The target is a type II toxin-antitoxin system RelE/ParE family toxin from Acidobacteriota, possibly a single domain of it.

Target sequence: MRVVFSSAAERDVKRALDFYLDEAGAEVADDFIDCLEAKLDRIKTNPEIYRVVAKDLRRAELDRYPYSIVYRIVNKSLIRVTTVRHHKQHPDFGLRR

Starting antibody Fv, numbered sequentially along each chain: VH: EVQLVESGGGLVQPDGSLRLSCAVSGYSSSSKFWMNWIRQTPGKGLEWVASVSTSGTTRYNPSVKGRITISRDGSKNTFYLQMNSLRAEDTAVYYCAKGLTDRLLHSFAVWGQGTLVTVSS VL: DIQLTQSPSSLSASVGDRVTITCRASKSVYKLFYNLLNWYQQKPGRAPKLLIYAANRLQSGVPSRFSGSGSGTDFTLTISSLQPEDFATYYCQQGSDLPYTFGQGTKVEIK

Folding the sequences together gives this model.
Amino acid sequence: MRVVFSSAAERDVKRALDFYLDEAGAEVADDFIDCLEAKLDRIKTNPEIYRVVAKDLRRAELDRYPYSIVYRIVNKSLIRVTTVRHHKQHPDFGLRR
Amino acid sequence: EVQLVESGGGLVQPDGSLRLSCAVSGYSSSSKFWMNWIRQTPGKGLEWVASVSTSGTTRYNPSVKGRITISRDGSKNTFYLQMNSLRAEDTAVYYCAKGLTDRLLHSFAVWGQGTLVTVSS
Amino acid sequence: DIQLTQSPSSLSASVGDRVTITCRASKSVYKLFYNLLNWYQQKPGRAPKLLIYAANRLQSGVPSRFSGSGSGTDFTLTISSLQPEDFATYYCQQGSDLPYTFGQGTKVEIK
Repeated sequence: MRVVFSSAAERDVKRALDFYLDEAGAEVADDFIDCLEAKLDRIKTNPEIYRVVAKDLRRAELDRYPYSIVYRIVNKSLIRVTTVRHHKQHPDFGLRR
Repeated sequence: EVQLVESGGGLVQPDGSLRLSCAVSGYSSSSKFWMNWIRQTPGKGLEWVASVSTSGTTRYNPSVKGRITISRDGSKNTFYLQMNSLRAEDTAVYYCAKGLTDRLLHSFAVWGQGTLVTVSS
Repeated sequence: DIQLTQSPSSLSASVGDRVTITCRASKSVYKLFYNLLNWYQQKPGRAPKLLIYAANRLQSGVPSRFSGSGSGTDFTLTISSLQPEDFATYYCQQGSDLPYTFGQGTKVEIK
């Protein structure tokens, strides 16, 4: 099972990392990446573990950070992350991507 | 404040051995980072030699692999560079340097003062 | 191995000048959402000092007259108004691929 990020999702992750680098430091930014990768590993192991929230999109919340991964199962071997959203953004942010 | 102090440099004969030490203070025992050795030849640039992570993973420049070993002591406050079968091209100032992060950014944020190794008969 | 080539190898400039140093990588240094290209300053007899990391991020304690830019393979260090204390040699370094590599250096001399 492979995971790919859309261009929008890559920009979302970079925005979050830039925020933590600026406001909390490099160790926190590293921990954010660890947390993101751990959740992606969970999704790869069981892609359907998180419920559909709109059409074919699913949402997984990060454990230690107020962010969610929005993804779709493209096929048996491919997951696409469409959005990485902060919880204080509008609930349907990125769901029309 | 993180501080690094190298020691163990000096004059050594070709095919000789030398162990460099890097004493580290001012970091949290729970921190994850890489310790690196970088060398600089007189009048030439910088060359990365080896790294060891706080989890014990090692990385080596192919140019020195098989002759040089990086390690961390049991107290976790000292890092070593064991150099064997030394050659003239190993003559350099050797720095230890702490990485900025464990995985995201591979930059050398804190450096020691350096220790000179001279390989000559 | 990713080779880094700096230009110029040396330069002379006056206090107040804008100084630009370039670093070209033999392949992209983009990894994990960042361009992993760092800049260091080294004064004679001293260890290198990190100035810029991830291409354009200023290290803590470094004056704002230093800035970095670029992406992929082409990067630039700029000193907006050269000061007497900026006399040094500057190095780029990539953290994208092992072995980590440095540029050959650029010596900045004050007229």

All structures and changes in binding described here are computed predictions, and none has been checked by measurement.

The first step combines heavy D102T and L104F in CDR-H3 with light Y34I in CDR-L1 and R57T in CDR-L2. The modelled interaction gets far weaker. In the parent (the best design so far), both heavy residues hydrogen-bond to target D30 through their backbones, light Y34 hydrogen-bonds to target D18, and light R57 forms salt bridges with target D18 and D22. The variant cannot be placed reliably, so losing those polar partners is only a possible cause.

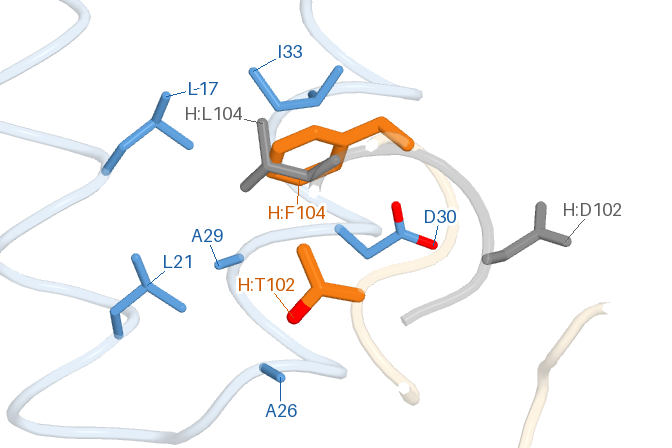
Heavy L104F and D102T near target L17, A29 and D30, with old side chains gray, new ones orange and target residues blue. Dashes in these pictures mark polar contacts in a single prediction; the text follows the consensus of the predictions, so the two can differ.

Next come light Y30H, F33H and Y34L, all in CDR-L1, and the variant is predicted to bind much worse. Light Y30 only grazes the target, but light F33 covers target E10, V13, L17 and I33, and light Y34 lies along target K14, L17 and L21. Histidine may be too polar for that largely greasy surface, though the pose is too uncertain to tell.

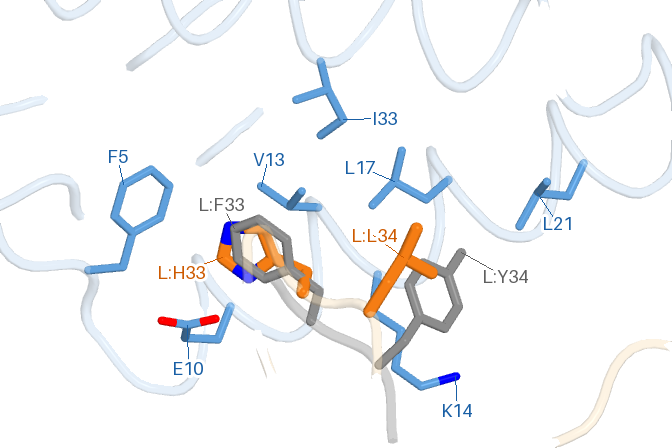
Light F33H and Y34L near target V13, K14, L17, L21 and I33.

With heavy L100R, heavy L104E and light L32D, the modelled interaction gets weaker. Heavy L104 touched target L17 and A29 and bonded to D30, whereas the glutamate makes no lasting contact. Neither does light D32, and heavy R100 only brushes target A26. Two new carboxylates are probably unwelcome near such acidic helices.

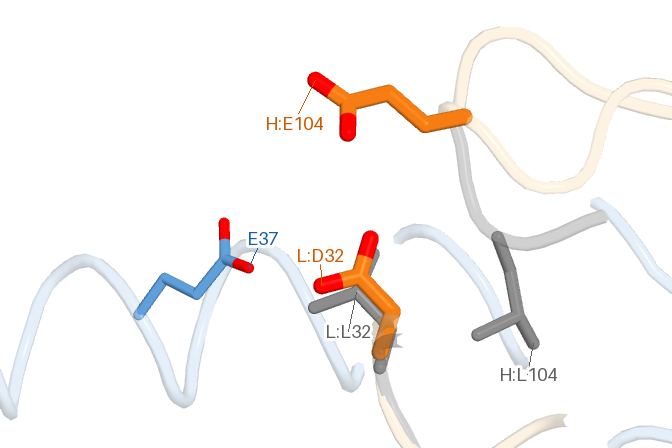
Heavy L104E and light L32D with target E37, the old binder laid onto the new pose.

Light Y34K alone is predicted to bind worse. Lysine gains a salt bridge with target D18 and still touches L17, but gives up the tyrosine's hydrogen bonds to D18 and its contacts with target K14 and L21. The charge pair apparently does not repay those losses.

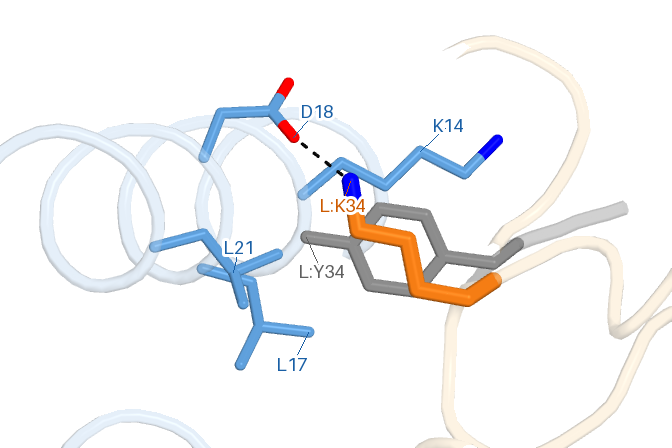
Light Y34K among target K14, L17, D18 and L21.

Heavy T101I and R103L together with light F33W also weaken the modelled interaction. Tryptophan reaches further than phenylalanine, adding target F5 and L36, and heavy I101 stays against target D30. However, heavy R103's salt bridges to target D34 and E37 vanish. The new leucine turns toward target L21, A29 and D30, heavy L104 loses its contacts, and heavy D102 ends up near the like-charged target D34. This rearrangement may outweigh anything the larger ring offers.

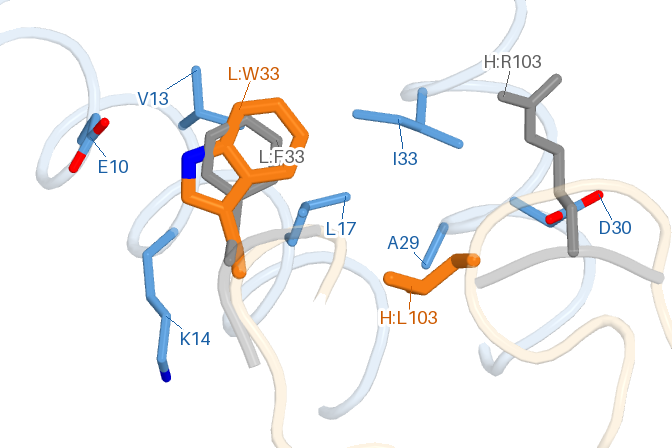
Light F33W and heavy R103L near target V13, L17, A29, D30 and I33.

The next step is heavy T101S, which is predicted to bind better. Threonine rested against target A26 and D30, while serine, one methyl group smaller, hydrogen-bonds to D30. A compact hydroxyl side chain seems to suit this spot beside a carboxylate. The variant becomes the parent.

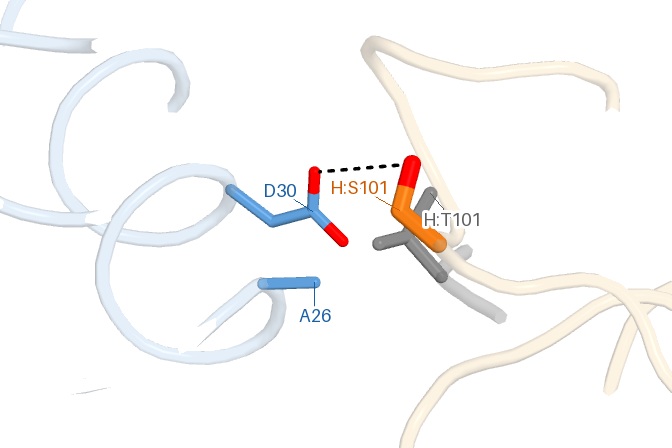
Heavy T101S beside target A26 and D30.

Heavy S55D in CDR-H2, heavy L100M and D102R, and light F33W go in together, and the modelled interaction gets stronger. Heavy R102 keeps the backbone bond to target D30 and adds a salt bridge to D34. Light W33 retains target E10, V13 and L17, adds I33 and L36, and hydrogen-bonds to E10, which a phenyl ring cannot do. Heavy positions 55 and 100 make little or no contact before or after. Arginine and tryptophan are the likelier contributors, though neither is tested alone. All four swaps carry forward.

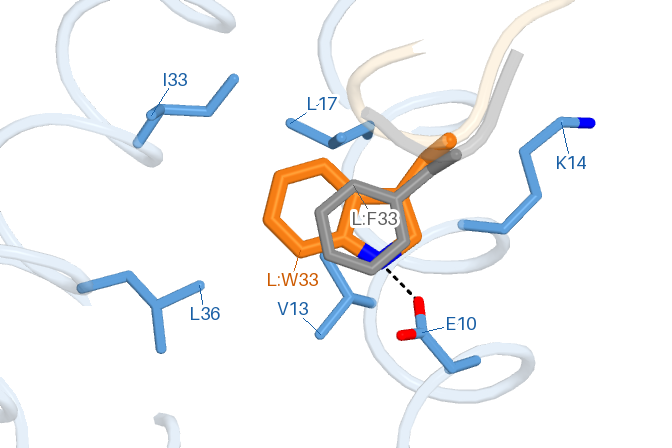
Light F33W among target E10, V13, K14, L17, I33 and L36.

Heavy S31D in CDR-H1, combined with heavy S101R, R102N and L104N, is predicted to bind far worse. These swaps remove the serine hydroxyl that bonds to target D30, the charge that pairs with target D34, and the leucine against target L17 and I33. They also put an acid where heavy S31 skims target E27. No dependable pose emerges to separate these effects.

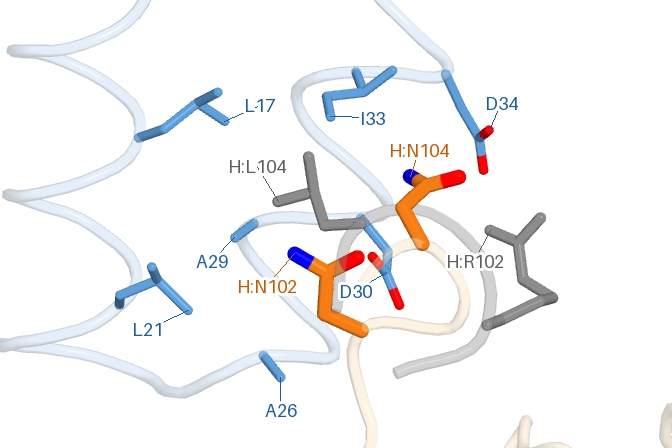
Heavy L104N and R102N near target L17, D30, I33 and D34, the variant laid onto the parent's pose.

After heavy S101L, the modelled interaction is weaker. Leucine leans on target A26 and D30, much as threonine did, but has no hydroxyl to bond with D30. Nonpolar bulk looks like a poor trade here.

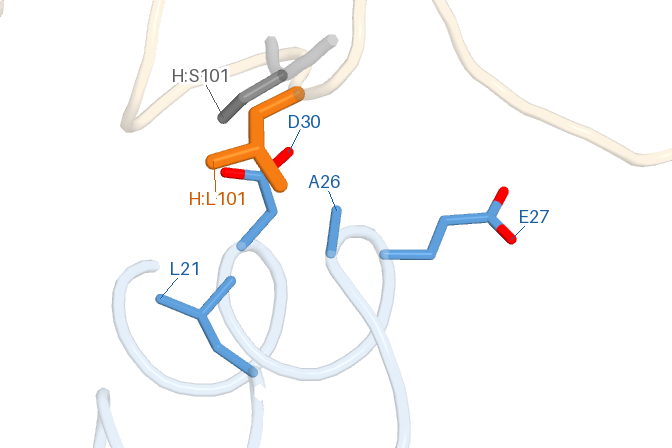
Heavy S101L near target L21, A26, E27 and D30.

Heavy M100L, S101T and R102D with light W33F restore four starting residues, and predicted binding becomes much worse. Heavy L100 and T101 settle against target A26, but the serine's bond to target D30 is gone. Heavy D102 loses the salt bridge to target D34 and sits close to D30, acid against acid. Light F33 lacks the bond to target E10 and the reach to L36. The result supports the earlier swaps as a group.

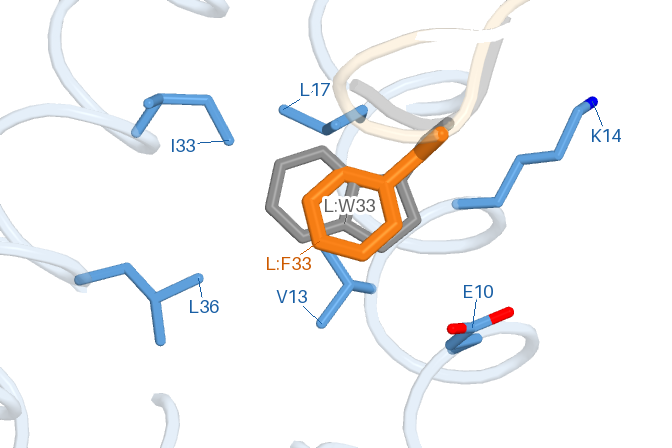
Light W33F among target E10, V13, K14, L17, I33 and L36.

Heavy R103K leaves the modelled interaction about the same. Lysine preserves the backbone bond to target D30 and the salt bridges to D34 and E37, and adds contact with target I33. Either long, positive side chain appears to serve. The parent keeps arginine.

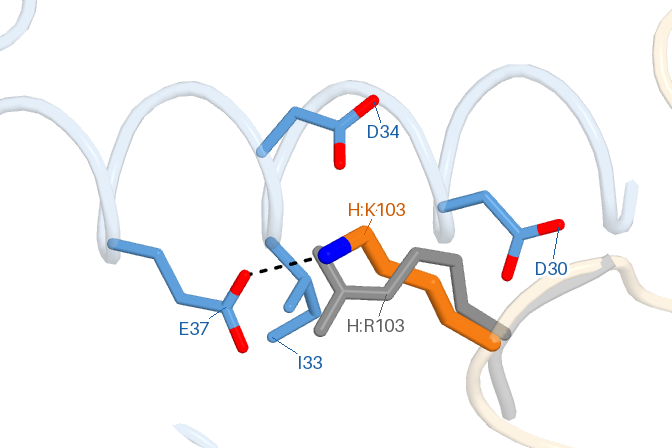
Heavy R103K beside target D30, I33, D34 and E37.

Predicted binding is also essentially unchanged by heavy L104F. Leucine touched target L17 and I33 and bonded to D30 through its backbone, while phenylalanine lies against A29, D30 and I33 without that bond. The site seems to accept either hydrophobic shape, so this swap alone is unlikely to explain the first step. Leucine stays.

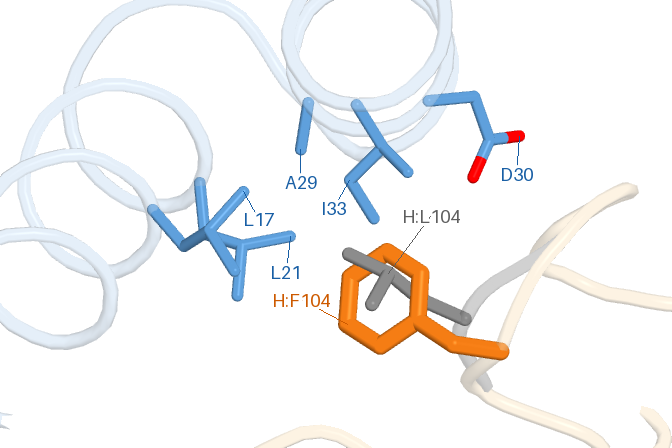
Heavy L104F among target L17, L21, A29, D30 and I33.

Heavy R103K returns with light Y34Q and, in CDR-L3, light L98I. This combination is predicted to bind better. Lysine again bridges target D34 and E37. Glutamine keeps a hydrogen bond to target D18 but drops the tyrosine's other contacts, and light position 98 remains off the target. Nearby, heavy L104 picks up target L21, light L32 takes over target I33 from light W33, and W33 reaches target F5. Since the lysine was neutral alone, the gain may involve the light swaps and this repacking, but the contacts do not settle it. All three enter the parent.

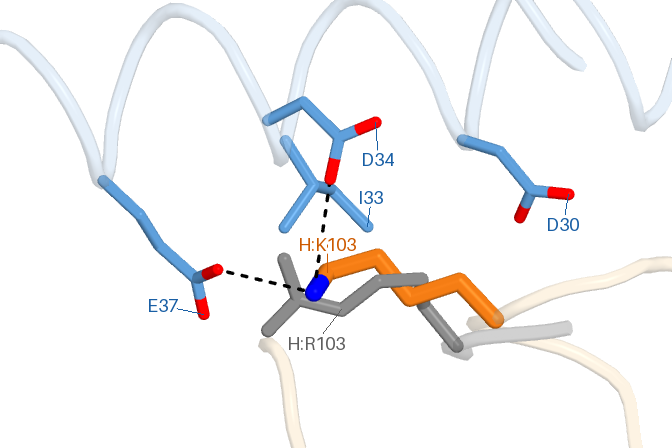
Heavy R103K next to target D30, I33, D34 and E37.

With heavy S101N, the modelled interaction weakens. Asparagine still hydrogen-bonds to target D30 and also presses against A26 and E27, while heavy L104 and light L32 lose target I33. The bond alone is evidently not enough. Threonine, leucine and asparagine all trail serine, which suggests that small size matters too.

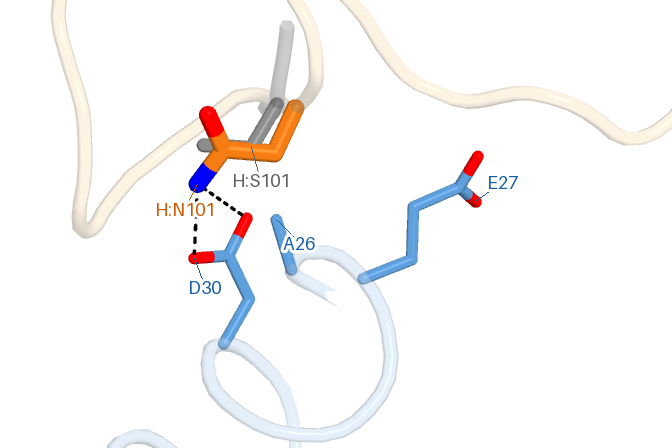
Heavy S101N beside target A26, E27 and D30.

Heavy S31N makes no appreciable difference to predicted binding. Both residues only skim target E27, as fits a position at the rim of the interface. The parent is unchanged.

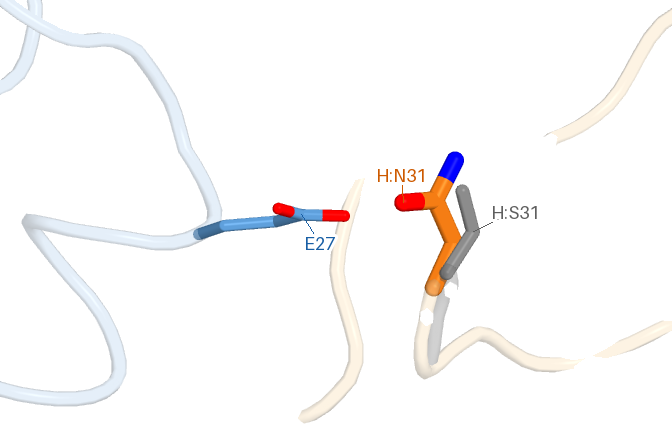
Heavy S31N near target E27.

A variant with heavy S101T, heavy K103R and light W33Y is predicted to bind worse. Threonine again loses the hydrogen bond to target D30, while arginine maintains both salt bridges. Tyrosine covers target E10, V13, K14 and L17, but misses F5, L36 and the tryptophan's bond to E10. A new salt bridge from heavy K32 to target D34 does not rescue the variant. Given the earlier single swaps, threonine probably contributes to the decline, and the smaller ring may too.

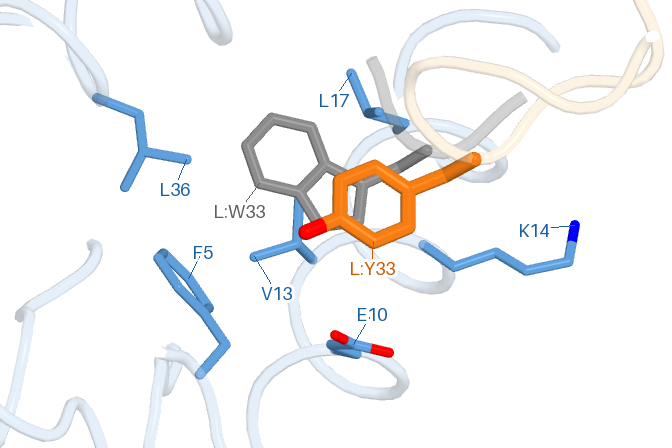
Light W33Y among target F5, E10, V13, K14, L17 and L36.

The best design overall carries heavy S55D, L100M, T101S, D102R and R103K, and light F33W, Y34Q and L98I. It is predicted to bind far better than the start, and its interface is modelled with confidence.

Final sequence: VH: EVQLVESGGGLVQPDGSLRLSCAVSGYSSSSKFWMNWIRQTPGKGLEWVASVSTDGTTRYNPSVKGRITISRDGSKNTFYLQMNSLRAEDTAVYYCAKGMSRKLLHSFAVWGQGTLVTVSS VL: DIQLTQSPSSLSASVGDRVTITCRASKSVYKLWQNLLNWYQQKPGRAPKLLIYAANRLQSGVPSRFSGSGSGTDFTLTISSLQPEDFATYYCQQGSDIPYTFGQGTKVEIK

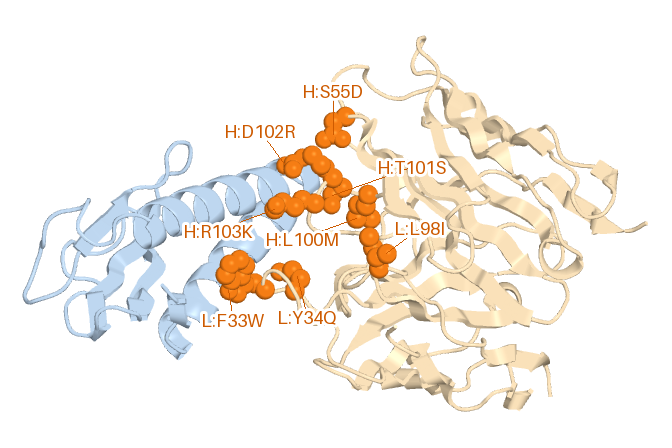
The final complex, with the target pale blue, the binder pale orange and side chains that differ from the start as orange spheres.

Against this target, the predictions favor a binder that meets the acidic helical surface with positive charges and hydrogen-bond donors while covering the adjoining hydrophobic patch. In CDR-H3, that means a small serine at heavy 101 for target D30, arginine at heavy 102 for D34, and lysine or arginine at heavy 103 for D34 and E37. The backbone of heavy 102 to 104 also bonds to target D30, and heavy 104 suits leucine or phenylalanine near target I33.

On the light chain, the favored design has tryptophan at 33, spanning target F5, V13, L17 and L36 and bonding to E10. It has a neutral donor such as glutamine at light 34 for target D18, and retains light R57 against target D18 and D22. The predictions argue against anything larger than serine at heavy 101 and against lysine at light 34. Less directly, from combined swaps, they disfavor acids at heavy 102 or 104, loss of the charge at heavy 103, and smaller rings at light 33.